# Fitting a minibinder to a bacterial DUF985 protein

How can a small helical protein grip a surface that mixes greasy side chains, exposed backbone and charges of both signs? That is the problem posed by this bacterial DUF985 domain-containing protein. Its P18, L20, F132 and L137 offer nonpolar surface, while its E17, R27 and D131 pay a price if buried without polar partners. Every structure and binding verdict here comes from computation, with none measured in an experiment.

Target sequence: MPNEISANTIIKQLKLEPHLEGGYFCRSFTSPHTIADRPAMSAIYYLLTKEQPLGTLHRNRSDILHFWQHGSPVNYTLVSPTGIIENIVMGPDLMAGQQLQMLVPGGYWKASELLNGDHGLISEAVCPGFDFSDHELADVTQIQRDYPQHWDALSRLIST

Starting binder, 64 residues: YEEILDELEKEILKAKDKSFRDGFLKTLKRIRRNAPRRSEEWFDWMVAYVEGEIKYERKEEKRQ

All mutations are in the binder. Each trial is made on, and compared with, the template, meaning the best design so far.

## 1. What does F24L+R37M+E53T do?

It is predicted to be strongly deleterious. In the template, F24 on helix 2 rests on target F132, loop residue R37 grazes target T160, and E53 on helix 3 forms a salt bridge with target R27. The variant has no reliable pose. Threonine cannot supply the negative charge, a plausible cause, though any of the mutations could contribute.

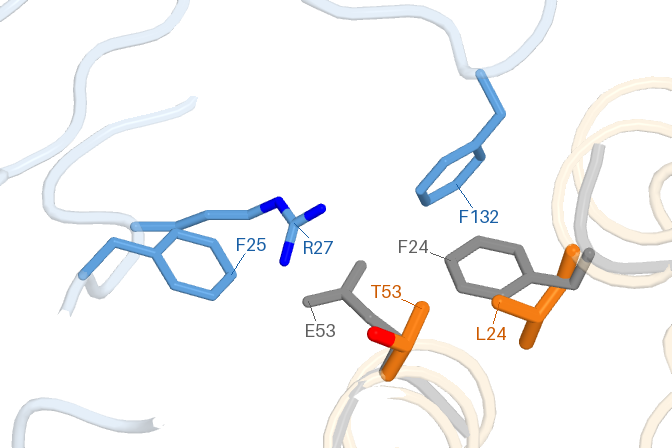
E53T and F24L, overlaid on the template's pose near target F25, R27 and F132, with old side chains gray, new ones orange and target residues blue. In every panel, a dashed line is a polar contact in that particular model; the text counts only contacts that most of the models share.

## 2. How does K29A+W45H fare?

The pair is predicted to be deleterious. K29 on helix 2 has no lasting contact, whereas W45 on helix 3 lies against target P18, G23, Y24 and Q52 and hydrogen bonds to the backbone of target H19. Histidine offers a smaller ring, but with the variant's placement uncertain, neither mutation can be singled out.

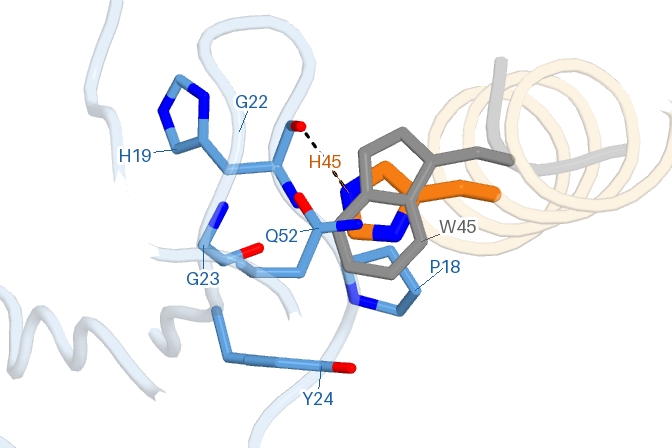
W45H beside target P18, H19, G23, Y24 and Q52.

## 3. What follows from R30N+R37Y+E57A?

A strongly deleterious effect is predicted. R30 on helix 2 lies along target L137 and hydrogen bonds to the backbone of target A138 and S159, while R37 and helix 3's E57 only brush the target. No dependable pose emerges, perhaps because asparagine is too short to cover the leucine.

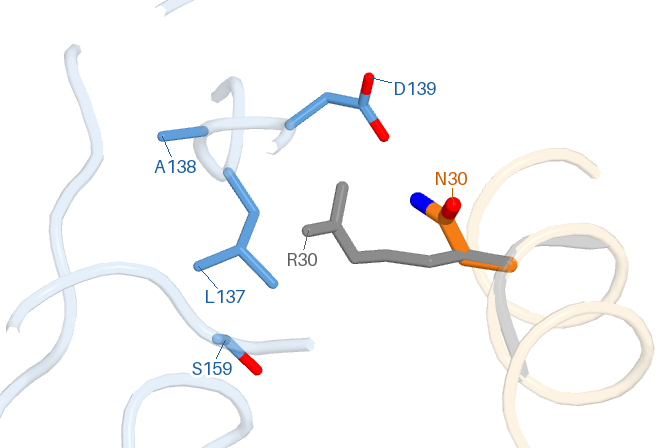
R30N, overlaid on the template's pose near target L137, A138 and S159.

## 4. What about F24Y+R30Y+W45M?

These mutations are predicted to be strongly deleterious, and the model cannot place the variant. They add a hydroxyl where F24 meets target F132, put a rigid phenol by target L137, and remove the ring NH with which W45 can bond to target H19. With several patches disturbed, the cause stays open.

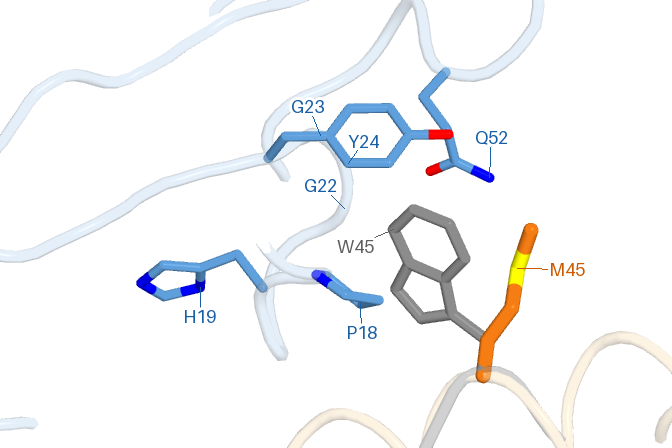
W45M, overlaid on the template's pose near target P18, H19, Y24 and Q52.

## 5. How does T27I+K55R+Y56W change things?

The combination is predicted to be beneficial and becomes the template. On helix 2, T27 only skims target L20, but nonpolar I27 settles against it. On helix 3, R55 forms a salt bridge with target E17 that lysine did not sustain, and W56 lies on target R27 as tyrosine did, now with a broader ring. Each is a reasonable contributor, and none is tested alone.

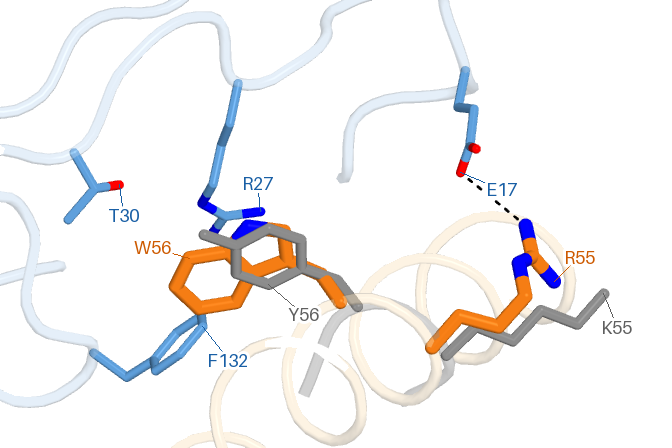
Y56W and K55R with target E17, R27, T30 and F132.

## 6. What comes of F20M+F24M+W45H?

The set is predicted to be strongly deleterious. Both phenylalanines on helix 2 press on target F132 and become flexible methionines, while the ring beside target P18 shrinks. Giving up so much aromatic surface at once may be why no clear pose forms.

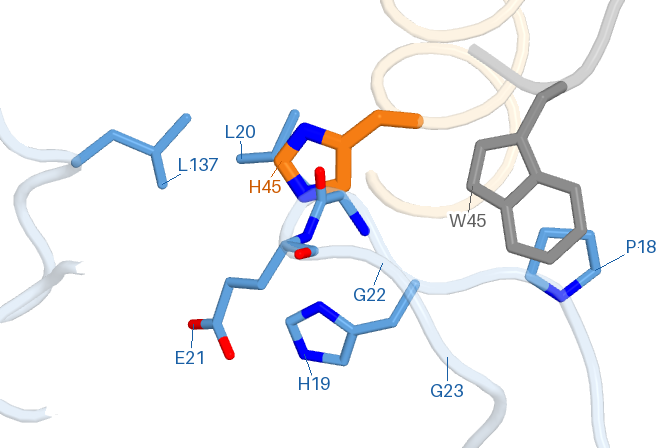
W45H, overlaid on the template's pose near target P18, H19, L20 and G23.

## 7. Where does R30H+R38Q+W56Y lead?

It leads to a variant with no trustworthy pose, and is predicted to be strongly deleterious. The arginines reach the target backbone, R30 at A138 and S159 and loop residue R38 at T160, and their shorter replacements may not span those gaps. W56Y restores the starting ring over target R27.

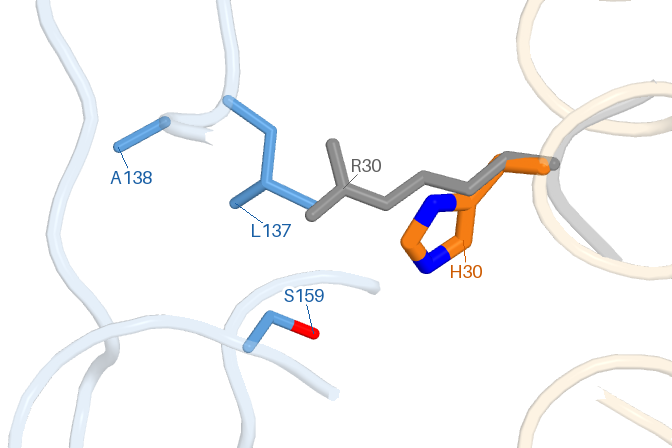
R30H beside target L137, A138 and S159.

## 8. What does F20M+W45H do?

This pair is predicted to be strongly deleterious. It again alters the contacts with target F132 and the target's P18 patch, and the pose is again unresolved. Since F24 is intact, F24M is not needed to produce a loss like that in trial 6.

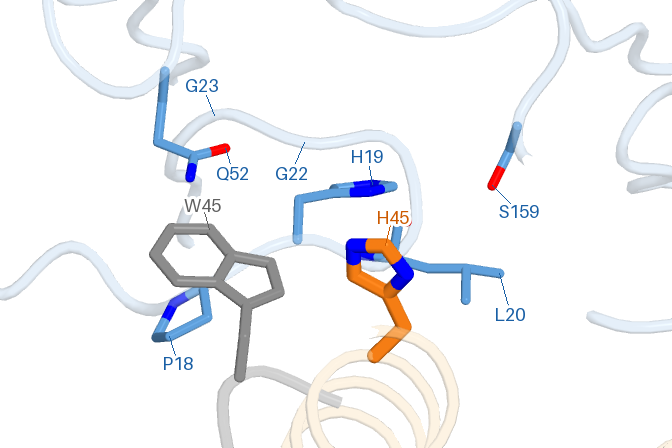
W45H, overlaid on the template's pose near target P18, H19, G23 and Q52.

## 9. How does R33Q+R38N+E57L fare?

The effect is predicted to be strongly deleterious, with no settled pose. R33 on helix 2 just grazes target D139, and E57 has no lasting partner. R38's hydrogen bond to the target T160 backbone is the clearest contact at stake, though removing two positive charges could also matter.

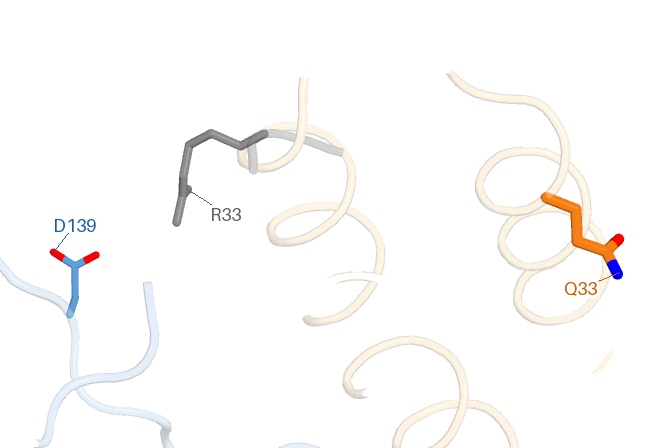
R33Q, overlaid on the template's pose near target D139.

## 10. What happens with R30F+W45H?

Together they are predicted to be beneficial, and both enter the template. F30 gives up arginine's backbone bonds and lays its ring against target L137 and S159. H45 still meets target P18, Y24 and Q52, and hydrogen bonds to the backbone of target G23 as well as H19. Elsewhere, binder I27 gains target F132 as F20 loses it, and binder N34 meets target T160. W45H appeared in earlier losses, so its value seems to depend on its companions.

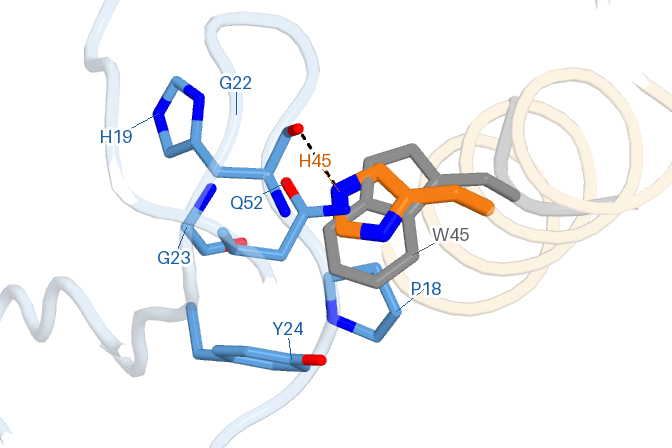
W45H with target P18, H19, G23, Y24 and Q52.

## 11. What about E7G+F20M+E61D?

These are predicted to be strongly deleterious. None of the replaced residues holds a steady contact in this template, so contacts do not explain why the pose becomes uncertain. Glycine in helix 1 and aspartate in helix 3 both favor helices less than glutamate does, which might weaken the fold.

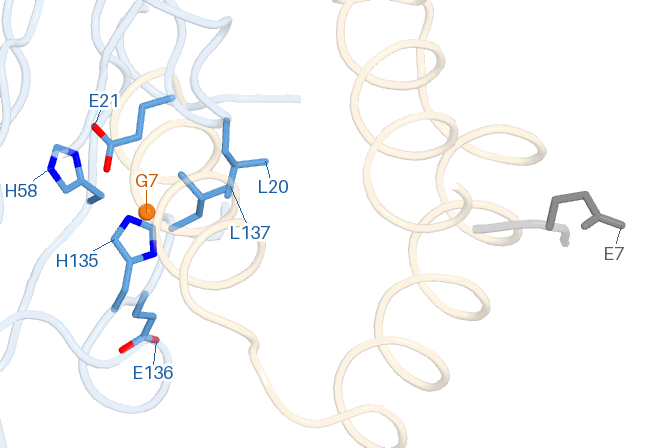
E7G, overlaid on the template's pose, with target L20, E21, H135 and L137.

## 12. What does F30Y+N34F+E53A bring?

The prediction is strongly deleterious, without a credible pose. The ring on target L137 gains a hydroxyl, a bulky ring replaces helix 2's N34 against target T160, and alanine removes the salt bridge to target R27. Crowding and the lost charge pair are both possible causes.

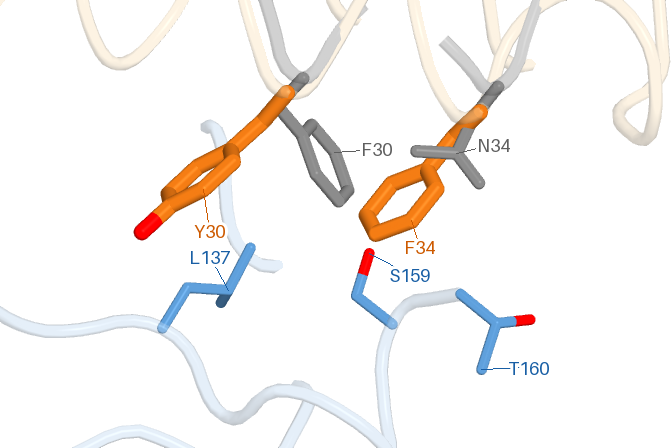
F30Y and N34F beside target L137, S159 and T160.

## 13. How does R38K+Y49I+E53D compare?

It is predicted to be strongly deleterious, and its position on the target is undetermined. Y49 on helix 3 spans target P18, H19, L20 and F25, which isoleucine is unlikely to match. K38 and D53 keep their charges but are shorter, and may miss target T160 and R27, respectively.

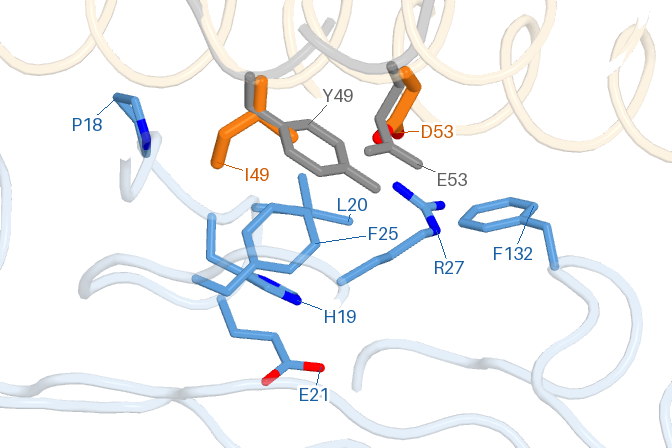
Y49I and E53D, overlaid on the template's pose near target P18, L20, F25 and R27.

## 14. What follows from I27V+N34K+E53L?

This variant is predicted to be strongly deleterious and cannot be placed reliably. Valine trims the side chain touching target L20 and F132, and lysine brings a charge beside target T160. Leucine cannot pair with target R27, so the salt bridge is again a suspect.

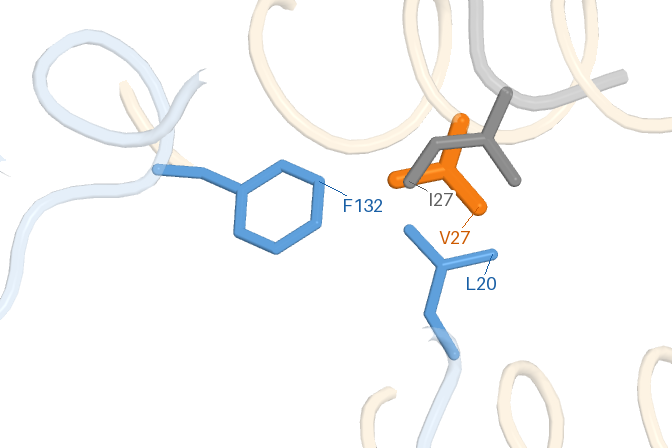
I27V beside target L20 and F132.

## 15. What does H45M+A48V+R55E do?

It is predicted to be strongly deleterious, although a pose survives. M45 still lies against target P18, Y24 and Q52 but loses the backbone bonds to target H19 and G23. On helix 3, V48 touches target P18 as alanine did, while E55 abandons the salt bridge and shares the charge of target E17. Binder F30 shifts from target S159 toward L20. The missing polar bonds probably account for much of the loss.

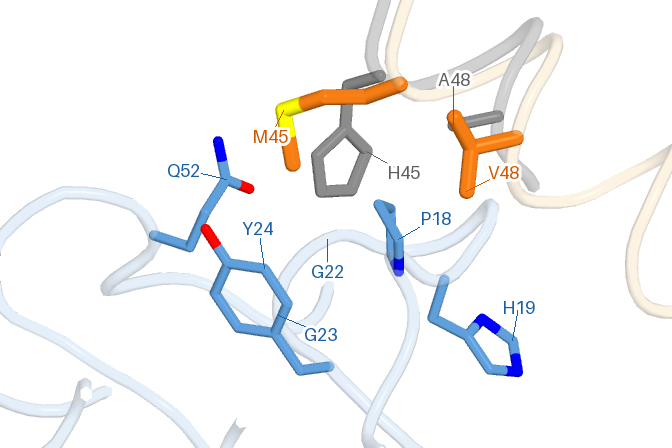
H45M and A48V with target P18, H19, G23, Y24 and Q52.

## 16. How does Y1N+D17N+F20M fare?

The trio is predicted to be beneficial and is carried forward. M20 reaches target F132, which F20 had stopped touching, while binder I27 lets go of it. Loop positions 1 and 17 make no steady contact before or after. D17N removes a charge that sat near target D131 in the starting design, so it may ease repulsion. Given its earlier losses, F20M cannot take sole credit.

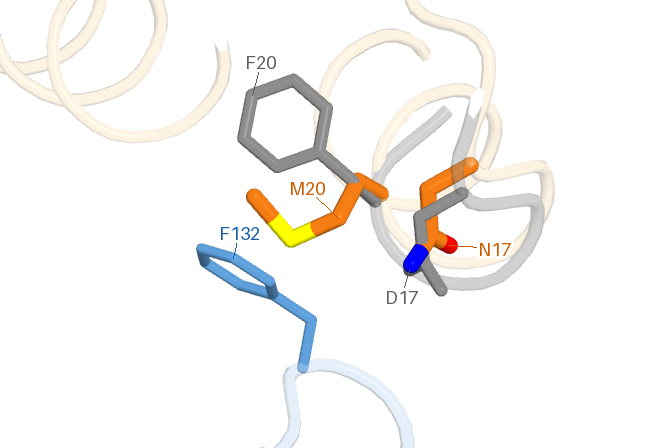
F20M and D17N near target F132.

## 17. What comes of D22E+M46K?

The pair is predicted to be strongly deleterious, with no convincing pose. D22 on helix 2 has no regular partner, and M46 on helix 3 rests on target L20. Lysine brings a charge to that nonpolar contact, but the contacts cannot show which mutation is responsible.

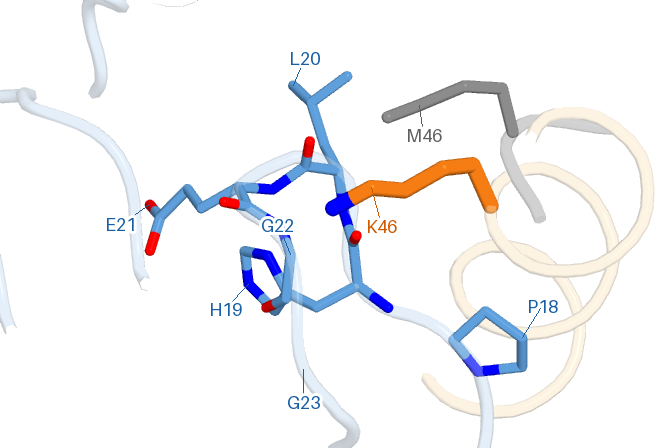
M46K, overlaid on the template's pose near target H19, L20 and E21.

## 18. What about D6Q+F24Q+M46K?

This set is predicted to be beneficial and becomes the template. K46 keeps the contact with target L20 and adds a hydrogen bond to its backbone, a good use of a greasy stem with a polar tip. Binder H45 gains a bond to target Q52. Q24 only brushes target F132, where phenylalanine made firm contact, and position 6 on helix 1 still has no partner. Set beside trial 17, this shows that lysine can be accommodated, depending on the accompanying mutations.

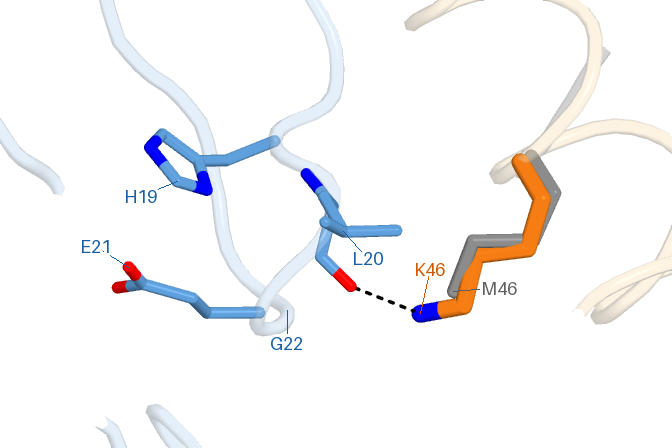
M46K with target H19, L20, E21 and G22.

## 19. What does F30L+E53P do?

It is predicted to be strongly deleterious, leaving no well-defined pose. Leucine removes the ring against target L137 and S159. Proline erases E53's salt bridge to target R27 and its contact with target F132, and probably distorts helix 3.

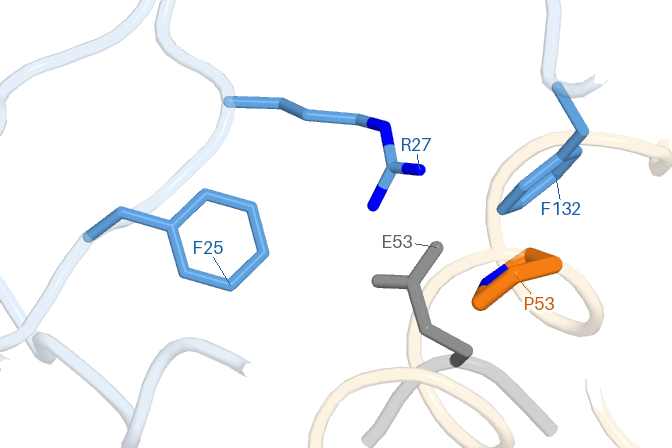
E53P, overlaid on the template's pose near target F25, R27 and F132.

## What does this target want from a binder?

The best design is the template from trial 18, combining the mutations of trials 5, 10, 16 and 18. It is predicted to bind far better than the start, with a confidently modelled interface.

Final binder: NEEILQELEKEILKAKNKSMRDGQLKILKFIRRNAPRRSEEWFDHKVAYVEGEIRWERKEEKRQ

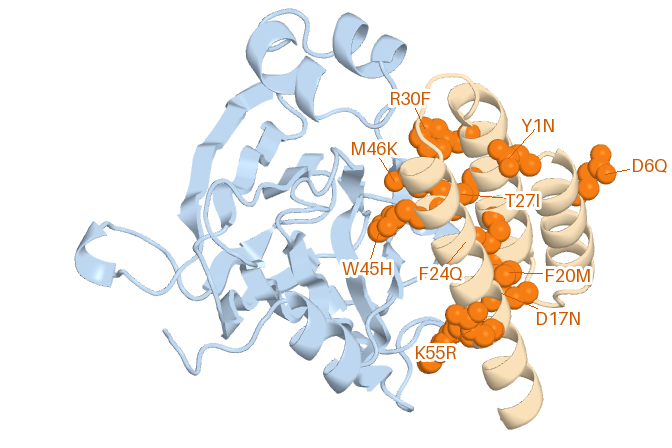
The final complex, with the target pale blue, the binder pale orange and side chains that differ from the start as orange spheres.

On helix 3, the predictions favor a hydrogen-bonding ring, H45, against the target's P18 to Y24 stretch, and a broad aromatic, Y49, across target P18, H19, L20 and F25. Binder K46 pairs with target L20 through both packing and a backbone bond. Opposite charges complete this face, with binder E53 on target R27 and binder R55 on target E17, while binder W56 also covers target R27.

On helix 2, they favor nonpolar side chains: M20 on target F132, I27 on target L20 and F30 on target L137. Polar residues line the edges, with binder S19 bonding to target D131, and binder N34, R37 and R38 meeting target T160.

The predictions disfavor every variant that replaces binder E53, R38 or Y49, puts methionine at 45 or reverses the charge at 55, as well as those with asparagine, histidine, tyrosine or leucine at 30. These mutations always come in groups, so each warning is an inference. W45H, F20M and M46K each appear in both predicted gains and losses, so they are best judged together with the mutations around them.